Target: a DUF5069 domain-containing protein from Verrucomicrobiota.

Target sequence: MSFPIRSPRDTVGGIMVFGRILDKIRLNASEGLPPGYHLGIIAGKRTFDDRVCTLLGVTFEALSARVLDGGTDEELLEWCFQNGRKPDPEHIELFNGFMMKRGWRDVATSGLIQQRAEAGLGHREDLVTFFDLMDTEEGRAA

Starting nanobody, numbered sequentially along the chain: QVQLQESGGGLVQAGGSLRLSCAASGSISRIDFAGWYRQAPGKQREFVAISWGTGGAYAGSVKGRFTISRDNAKNTVYLQMNSLEPEDTAVYYCNVKSGRRNYWGQGTQVTVSA

A model of the two together, with the target as the first chain:
């Protein structure tokens, strides 16, 4: 049983984070997002949502509108390929590798530490990536 | 000291009911998000129920049997657990977000006997 927004580690078509974006768009339209959750683009920041949209060559606004018309996760990814681009397997591997390690020994580490503390988990020094923090906060990891 | 205090756990026979309470200290001025999570021995902590604003969600295994609620005047979160099954045996943890702060309780044991 899972939190209503899937893990960023879960893939659709081998691409991490994409399915999570779909969950957030759908949840926002039906229930609204829980406090602390964000959708899409934040001025001056490269959000995870923005990075997925860049990989697929679509705008967040176009993806969001398409998701709200319905369809399966796979149909929505195929739409992204047709209206943007289909990344080759190497680009997917590099994207996934970057995303899953974000916060570990990179420029985002100080932000991770701050968000971990705000989450009441500052003592959990084993949470070294944003993916670790998300899964822990959402009840998928201890 | 203790920011969230769970109570209402205990031993109950299958088919029974319990109501868990989670009292937030006065230093937690409002409850923007409330959640219940549980952890059985040797297993990962799992999502049970969450509530925020008008939104909310339940784990599939508890939908229809458990109800999360809040009483903002008492600064308290509840979990009504009906039709309990042995598989519901776990330590239940309360989670509250208030402003930018996220708080976790220390847990209360629920044991459901066959």
């Amino acid at each position: 049983m899972s939190f209503p927004i899937r893990s960023p580690r879960d893939t659709v078509g081998g691409i991490m984070v994409f399915g999570r974006i779909l969950d957030k768009i759908r949840l926002n339209a039906s229930e609204g997002l829980p406090p602390g959750y964000h959708l899409g683009i934040i001025a001056g920041k490269r959000t995870f949502d923005d990075r997925v949209c860049t990989l697929l060559g679509v705008t967040f606004e176009a993806l969001s509108a398409r998701v709200l018309d319905g369809g399966t996760d796979e149909e929505l990814l195929e739409w992204c390929f047709q209206n943007g681009r289909k990344p080759d397997p190497e680009h997917i591997e590099l994207f996934n590798g970057f995303m899953m390690k974000r916060g570990w020994r990179d420029v985002a580490t100080s932000g991770l530490i701050q968000q971990r503390a705000e989450a009441g988990l500052g003592h959990r020094e084993d949470l070294v990536t944003f993916f670790d923090l998300m899964d822990t906060e959402e009840g998928r990891a201890a | 000291q203790v920011q969230l205090q769970e109570s209402g756990g205990g031993l109950v026979q299958a088919g029974g009911s319990l109501r868990l309470s989670c009292a937030a200290s006065g230093s937690i001025s409002r409850i923007d998000f409330a959640g219940w999570y549980r952890q059985a021995p040797g297993k990962q902590r799992e999502f049970v129920a969450i509530s925020w604003g008008t939104g909310g969600a339940y784990a599939g295994s508890v939908k229809g049997r458990f109800t999360i609620s809040r009483d903002n005047a008492k600064n308290t979160v509840y979990l009504q657990m009906n039709s309990l099954e042995p598989e519901d045996t776990a330590v239940y943890y309360c989670n509250v977000k208030s402003g930018r702060r996220n708080y976790w309780g220390q847990g209360t044991q629920v044991t459901v006997s066959a």

All structures and binding effects described here came from computation rather than measurement.

## R100→Y

Binder R100, in CDR3, formed a salt bridge with target E118. With R100→Y in place, the binder was predicted to fall far short of the starting design. No reliable pose emerged, possibly because neutral tyrosine could not replace the charge pairing.

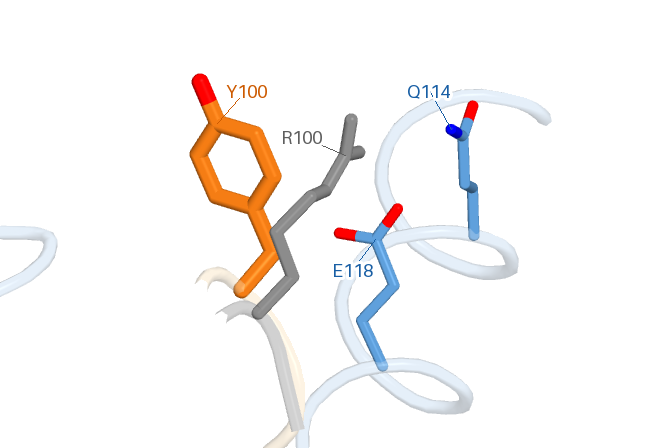
R100→Y near target Q114 and E118, with the old side chain gray, the new one orange and target residues blue. In every panel, a dashed line is a polar contact in that particular model; only those that persist from model to model count as bonds in the text.

## F33→V/K97→R

In CDR1, F33 lay against target P34 and P35, while K97 in CDR3 grazed target P35 and Y37. Together, the replacements improved predicted affinity and were kept. V33 and R97 both rested on P35, although binder I50 lost contact with target P4 and binder W52 lost its hydrogen bond to the target G32 backbone. The pair may have fitted better around P35, but neither could be credited alone.

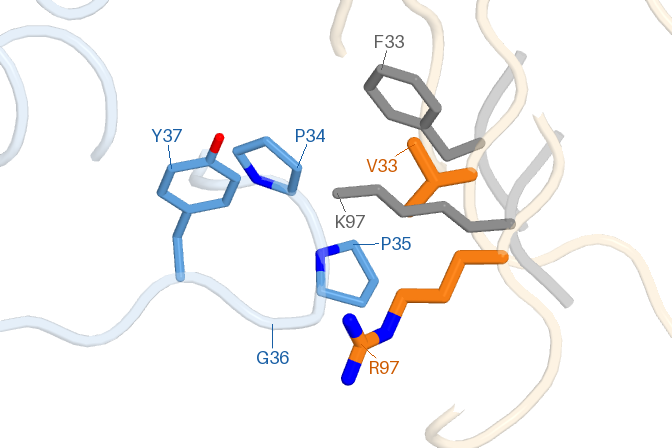
F33→V/K97→R beside target P34, P35, G36 and Y37.

## W52→L

W52, in CDR2, covered target L27 and the stretch from E31 to P35. Judged against the best design so far, the variant's modelled hold was far looser. It had no dependable pose, suggesting that leucine was too small to replace the broad indole ring.

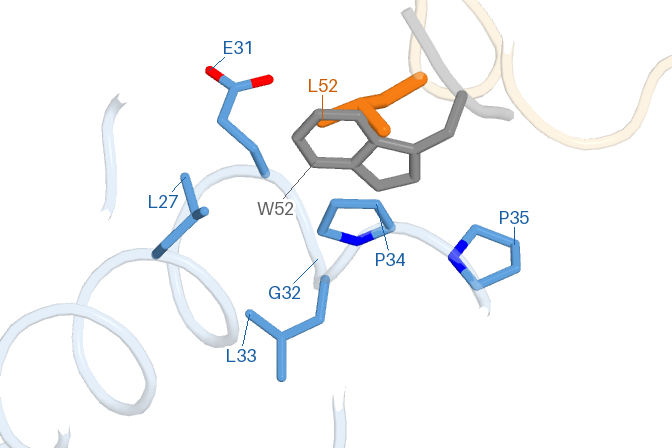
W52→L, laid onto the earlier design's pose, with target L27 and E31 through P35.

## G56→L

G56, in CDR2, only brushed target E31. Once G56→L was in the sequence, expected affinity was much higher, and the replacement was carried forward. L56 itself still hardly reached E31, but binder D32 gained contact with target P35, and W52 recovered its bond to the target G32 backbone. The benefit was probably indirect, perhaps through restricting a flexible loop.

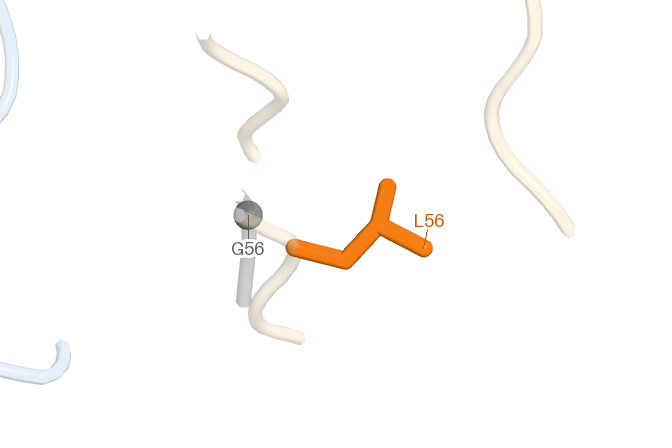
G56→L, with no target residue close enough to be drawn.

## I50→R/R101→N

I50, in CDR2, sat against target F3, and R101, in CDR3, hydrogen-bonded to the target A117 backbone. This variant performed far worse in prediction than the best design so far and yielded no trustworthy pose. A charge beside hydrophobic F3, loss of the A117 bond, or both could have been responsible.

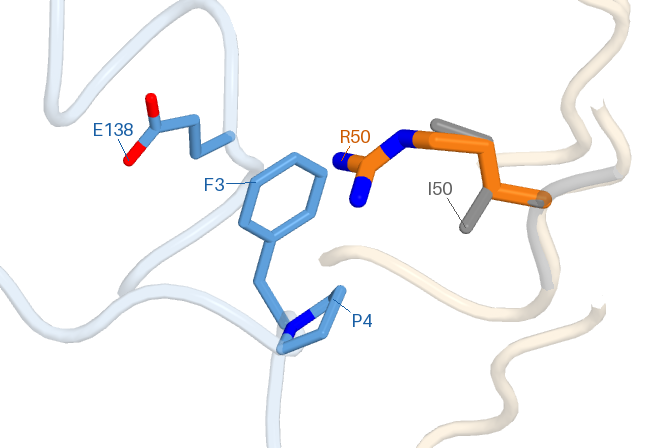
I50→R, laid onto the earlier design's pose, with target F3, P4 and E138.

## A57→N

A57, in CDR2, rested on target P4. With A57→N in place, the binder was predicted to roughly match the best design so far, and the replacement was not kept. N57 made the same contact, and its amide apparently added nothing useful.

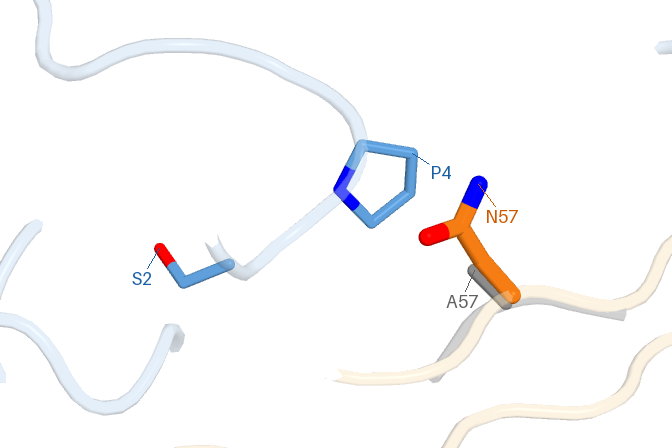
A57→N next to target S2 and P4.

## G55→R

G55, in CDR2, lay just within reach of target E31. Replacing it with arginine sharply weakened predicted affinity. R55 nevertheless leaned on E31 and hydrogen-bonded to its backbone, so the contacts did not explain the loss. The long, charged side chain may have suited this loop position poorly.

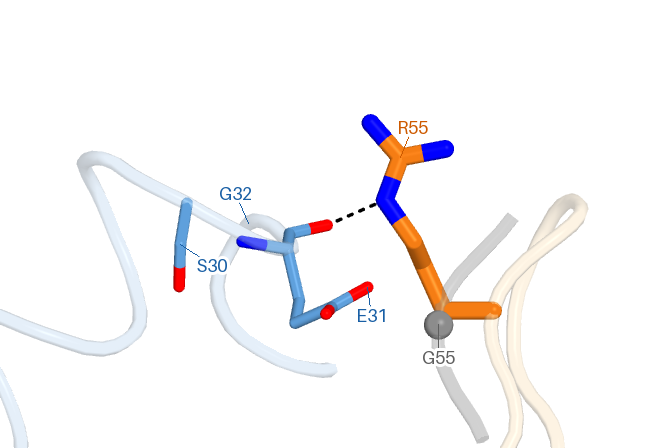
G55→R alongside target S30, E31 and G32.

## N102→S

N102, in CDR3, touched target A119 and shared a backbone-to-backbone hydrogen bond with target E118. Compared with the best design so far, the variant's computed hold was firmer, so S102 was retained. It preserved both contacts and added a backbone bond to target G120. A smaller side chain probably let the two main chains pair more closely.

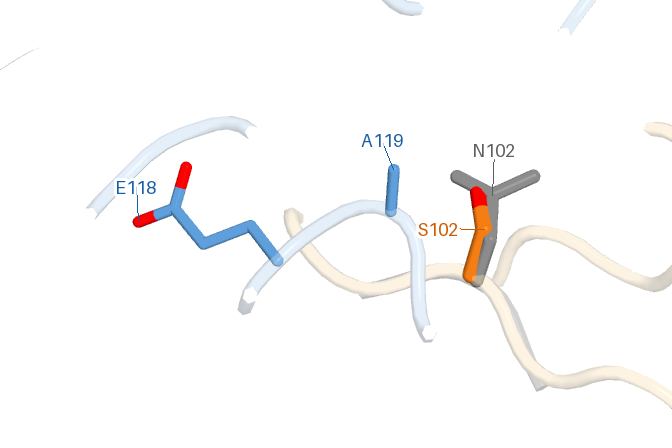
N102→S beside target E118 and A119.

## G55→P

Binder G55 made only glancing contact with target E31. With proline there, expected affinity was essentially unchanged, and glycine stayed. P55 settled against E31. Tolerance of this rigid residue suggested that the position did not need glycine's flexibility.

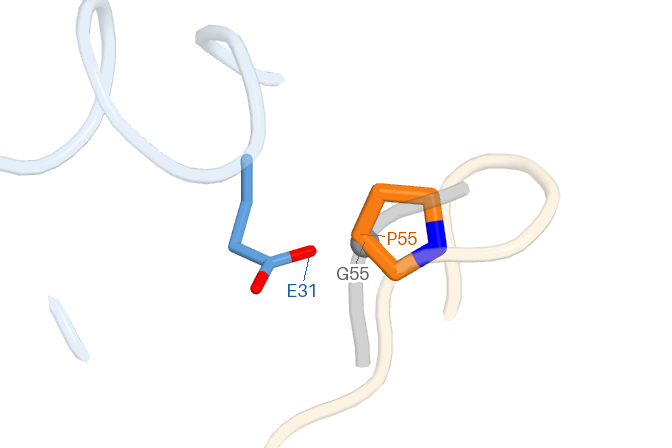
G55→P next to target E31.

## T54→R

T54, in CDR2, skimmed target E31. The variant was predicted to perform on par with the best design so far and was set aside. R54 made no lasting target contact, so having a glutamate nearby was evidently not enough to secure a salt bridge.

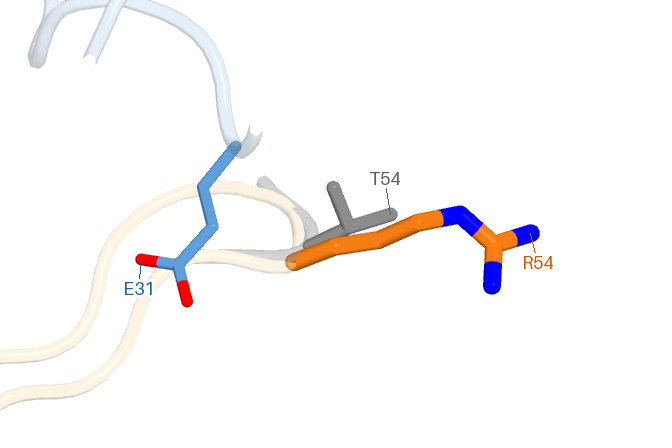
T54→R near target E31.

## A59→M

A59, in CDR2, scarcely met target M1. With A59→M in place, the modelled binder about equalled the best design so far, and alanine remained. M59 only grazed target S2, probably burying too little surface to matter.

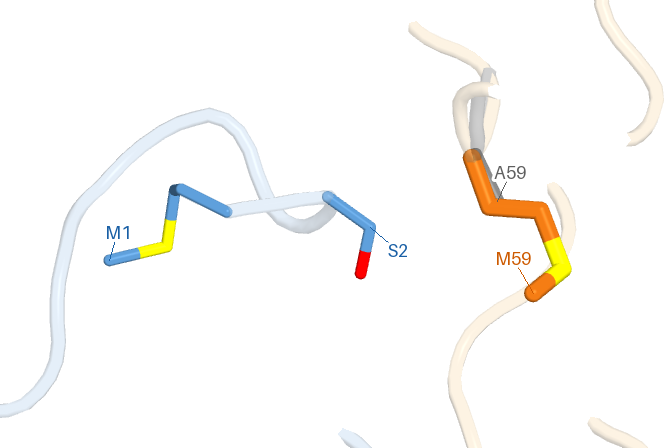
A59→M near target M1 and S2.

## V33→I/W52→Y

Binder V33 contacted target P35, while W52 spanned target L27 and G32 through P35 and hydrogen-bonded to the G32 backbone. The double replacement greatly weakened predicted affinity, leaving no credible pose. As with leucine earlier, losing the indole's shape and hydrogen-bond donor was a plausible cause, though I33 could also have contributed.

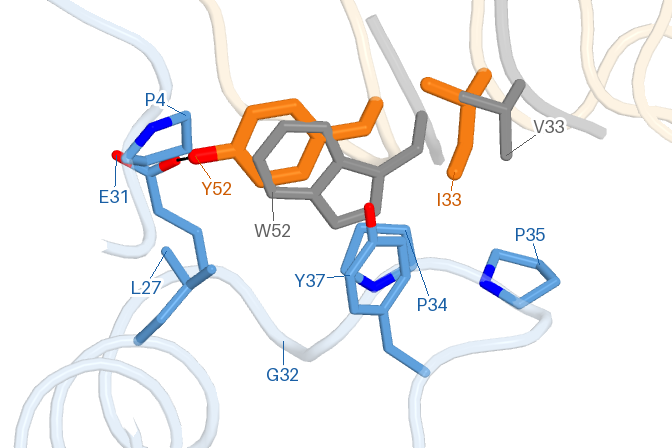
V33→I/W52→Y among target P4, L27, E31, G32, P34, P35 and Y37.

## I50→V

Binder I50 by now lay against both F3 and P4 of the target. Relative to the best design so far, the variant's modelled hold was neither firmer nor looser, and isoleucine was retained. The shorter V50 hardly reached either residue, while framework F47 gained contact with target G139, perhaps compensating.

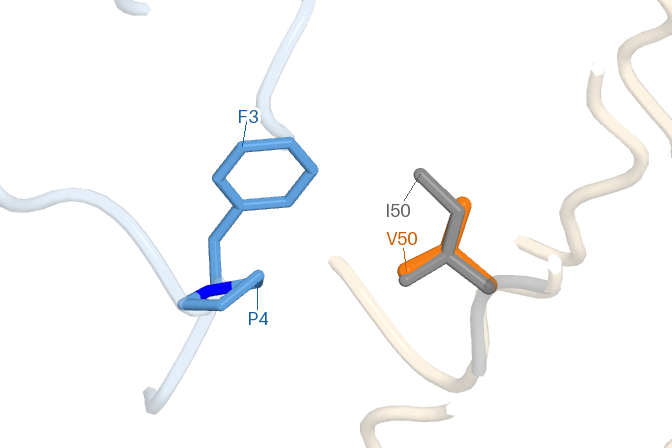
I50→V facing target F3 and P4.

## G55→S/S102→A

Binder G55 brushed target E31, and S102 touched target A119 while pairing with the E118 and G120 backbones. With both replacements in the sequence, expected affinity was about the same, and neither was adopted. S55 contacted E31 and hydrogen-bonded to both its side chain and backbone. A102 kept all of serine's contacts, suggesting that small size mattered more than the hydroxyl, although opposing effects could have cancelled.

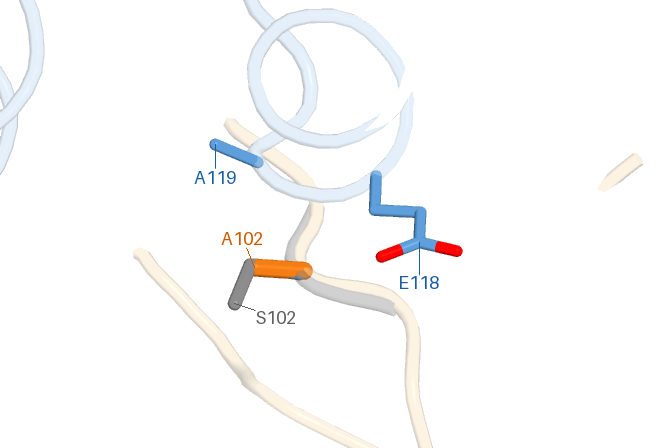
S102→A beside target E118 and A119.

## R97→M

Binder R97 rested on target P35. This variant performed worse in prediction than the best design so far and was dropped. M97 also rested on P35, so the contacts left the decline unexplained. Arginine's charge may have helped near this acidic target surface.

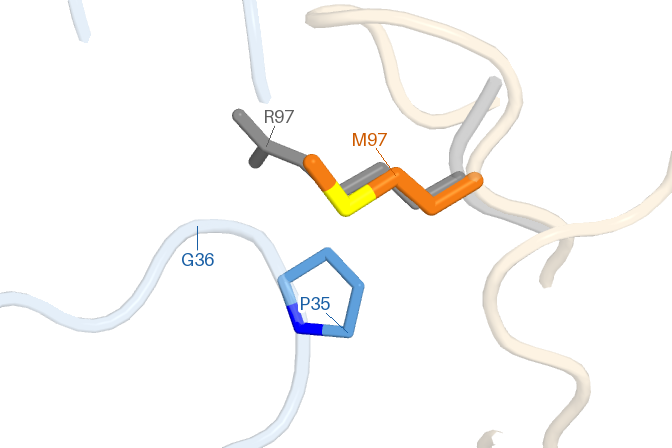
R97→M next to target P35 and G36.

## The final design and the target's preferences

The best design overall carried F33→V/G56→L/K97→R/N102→S. It had a confidently modelled interface and was predicted to bind far better than the start.

Final sequence: QVQLQESGGGLVQAGGSLRLSCAASGSISRIDVAGWYRQAPGKQREFVAISWGTGLAYAGSVKGRFTISRDNAKNTVYLQMNSLEPEDTAVYYCNVRSGRRSYWGQGTQVTVSA

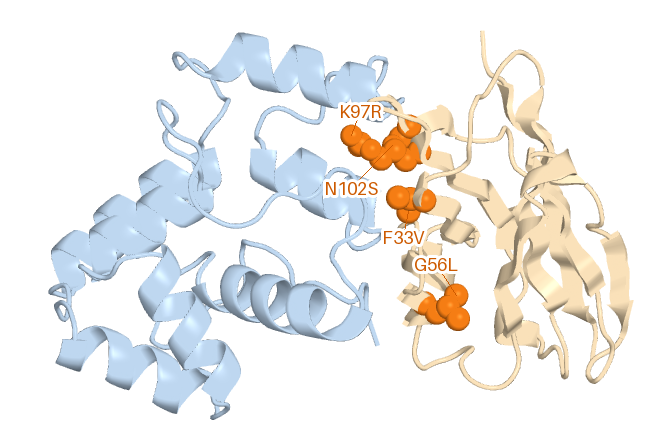
The final complex, with the target pale blue, the binder pale orange and side chains that differ from the start as orange spheres.

The predictions favored a binder that covered three regions of the target. At L27 and the G32–P35 loop, they favored tryptophan at binder position 52, with D32, V33 and R97 gathered around target P35. Leucine at 56 gave the largest gain, apparently by supporting this arrangement.

At the target's N-terminus, binder F47, I50 and A57 covered the patch around F3 and P4. A hydrophobic residue looked suitable at 50, where valine was tolerated.

Along target E118–L121, the predictions favored a small residue at binder position 102 that allowed backbone pairing, while framework W104 hydrogen-bonded to the target A119 backbone. Nearby, framework Y37, Q44 and F47 engaged the target's C-terminal stretch from E137 to A141.

The predictions argued against replacing W52, and against tyrosine at 100, although R100's salt bridge was not among the final design's contacts. They also disfavored arginine at 55, methionine at 97 and the I50→R/R101→N pair. Larger side chains at 54, 57 and 59, and extra contacts with target E31, brought no predicted gain.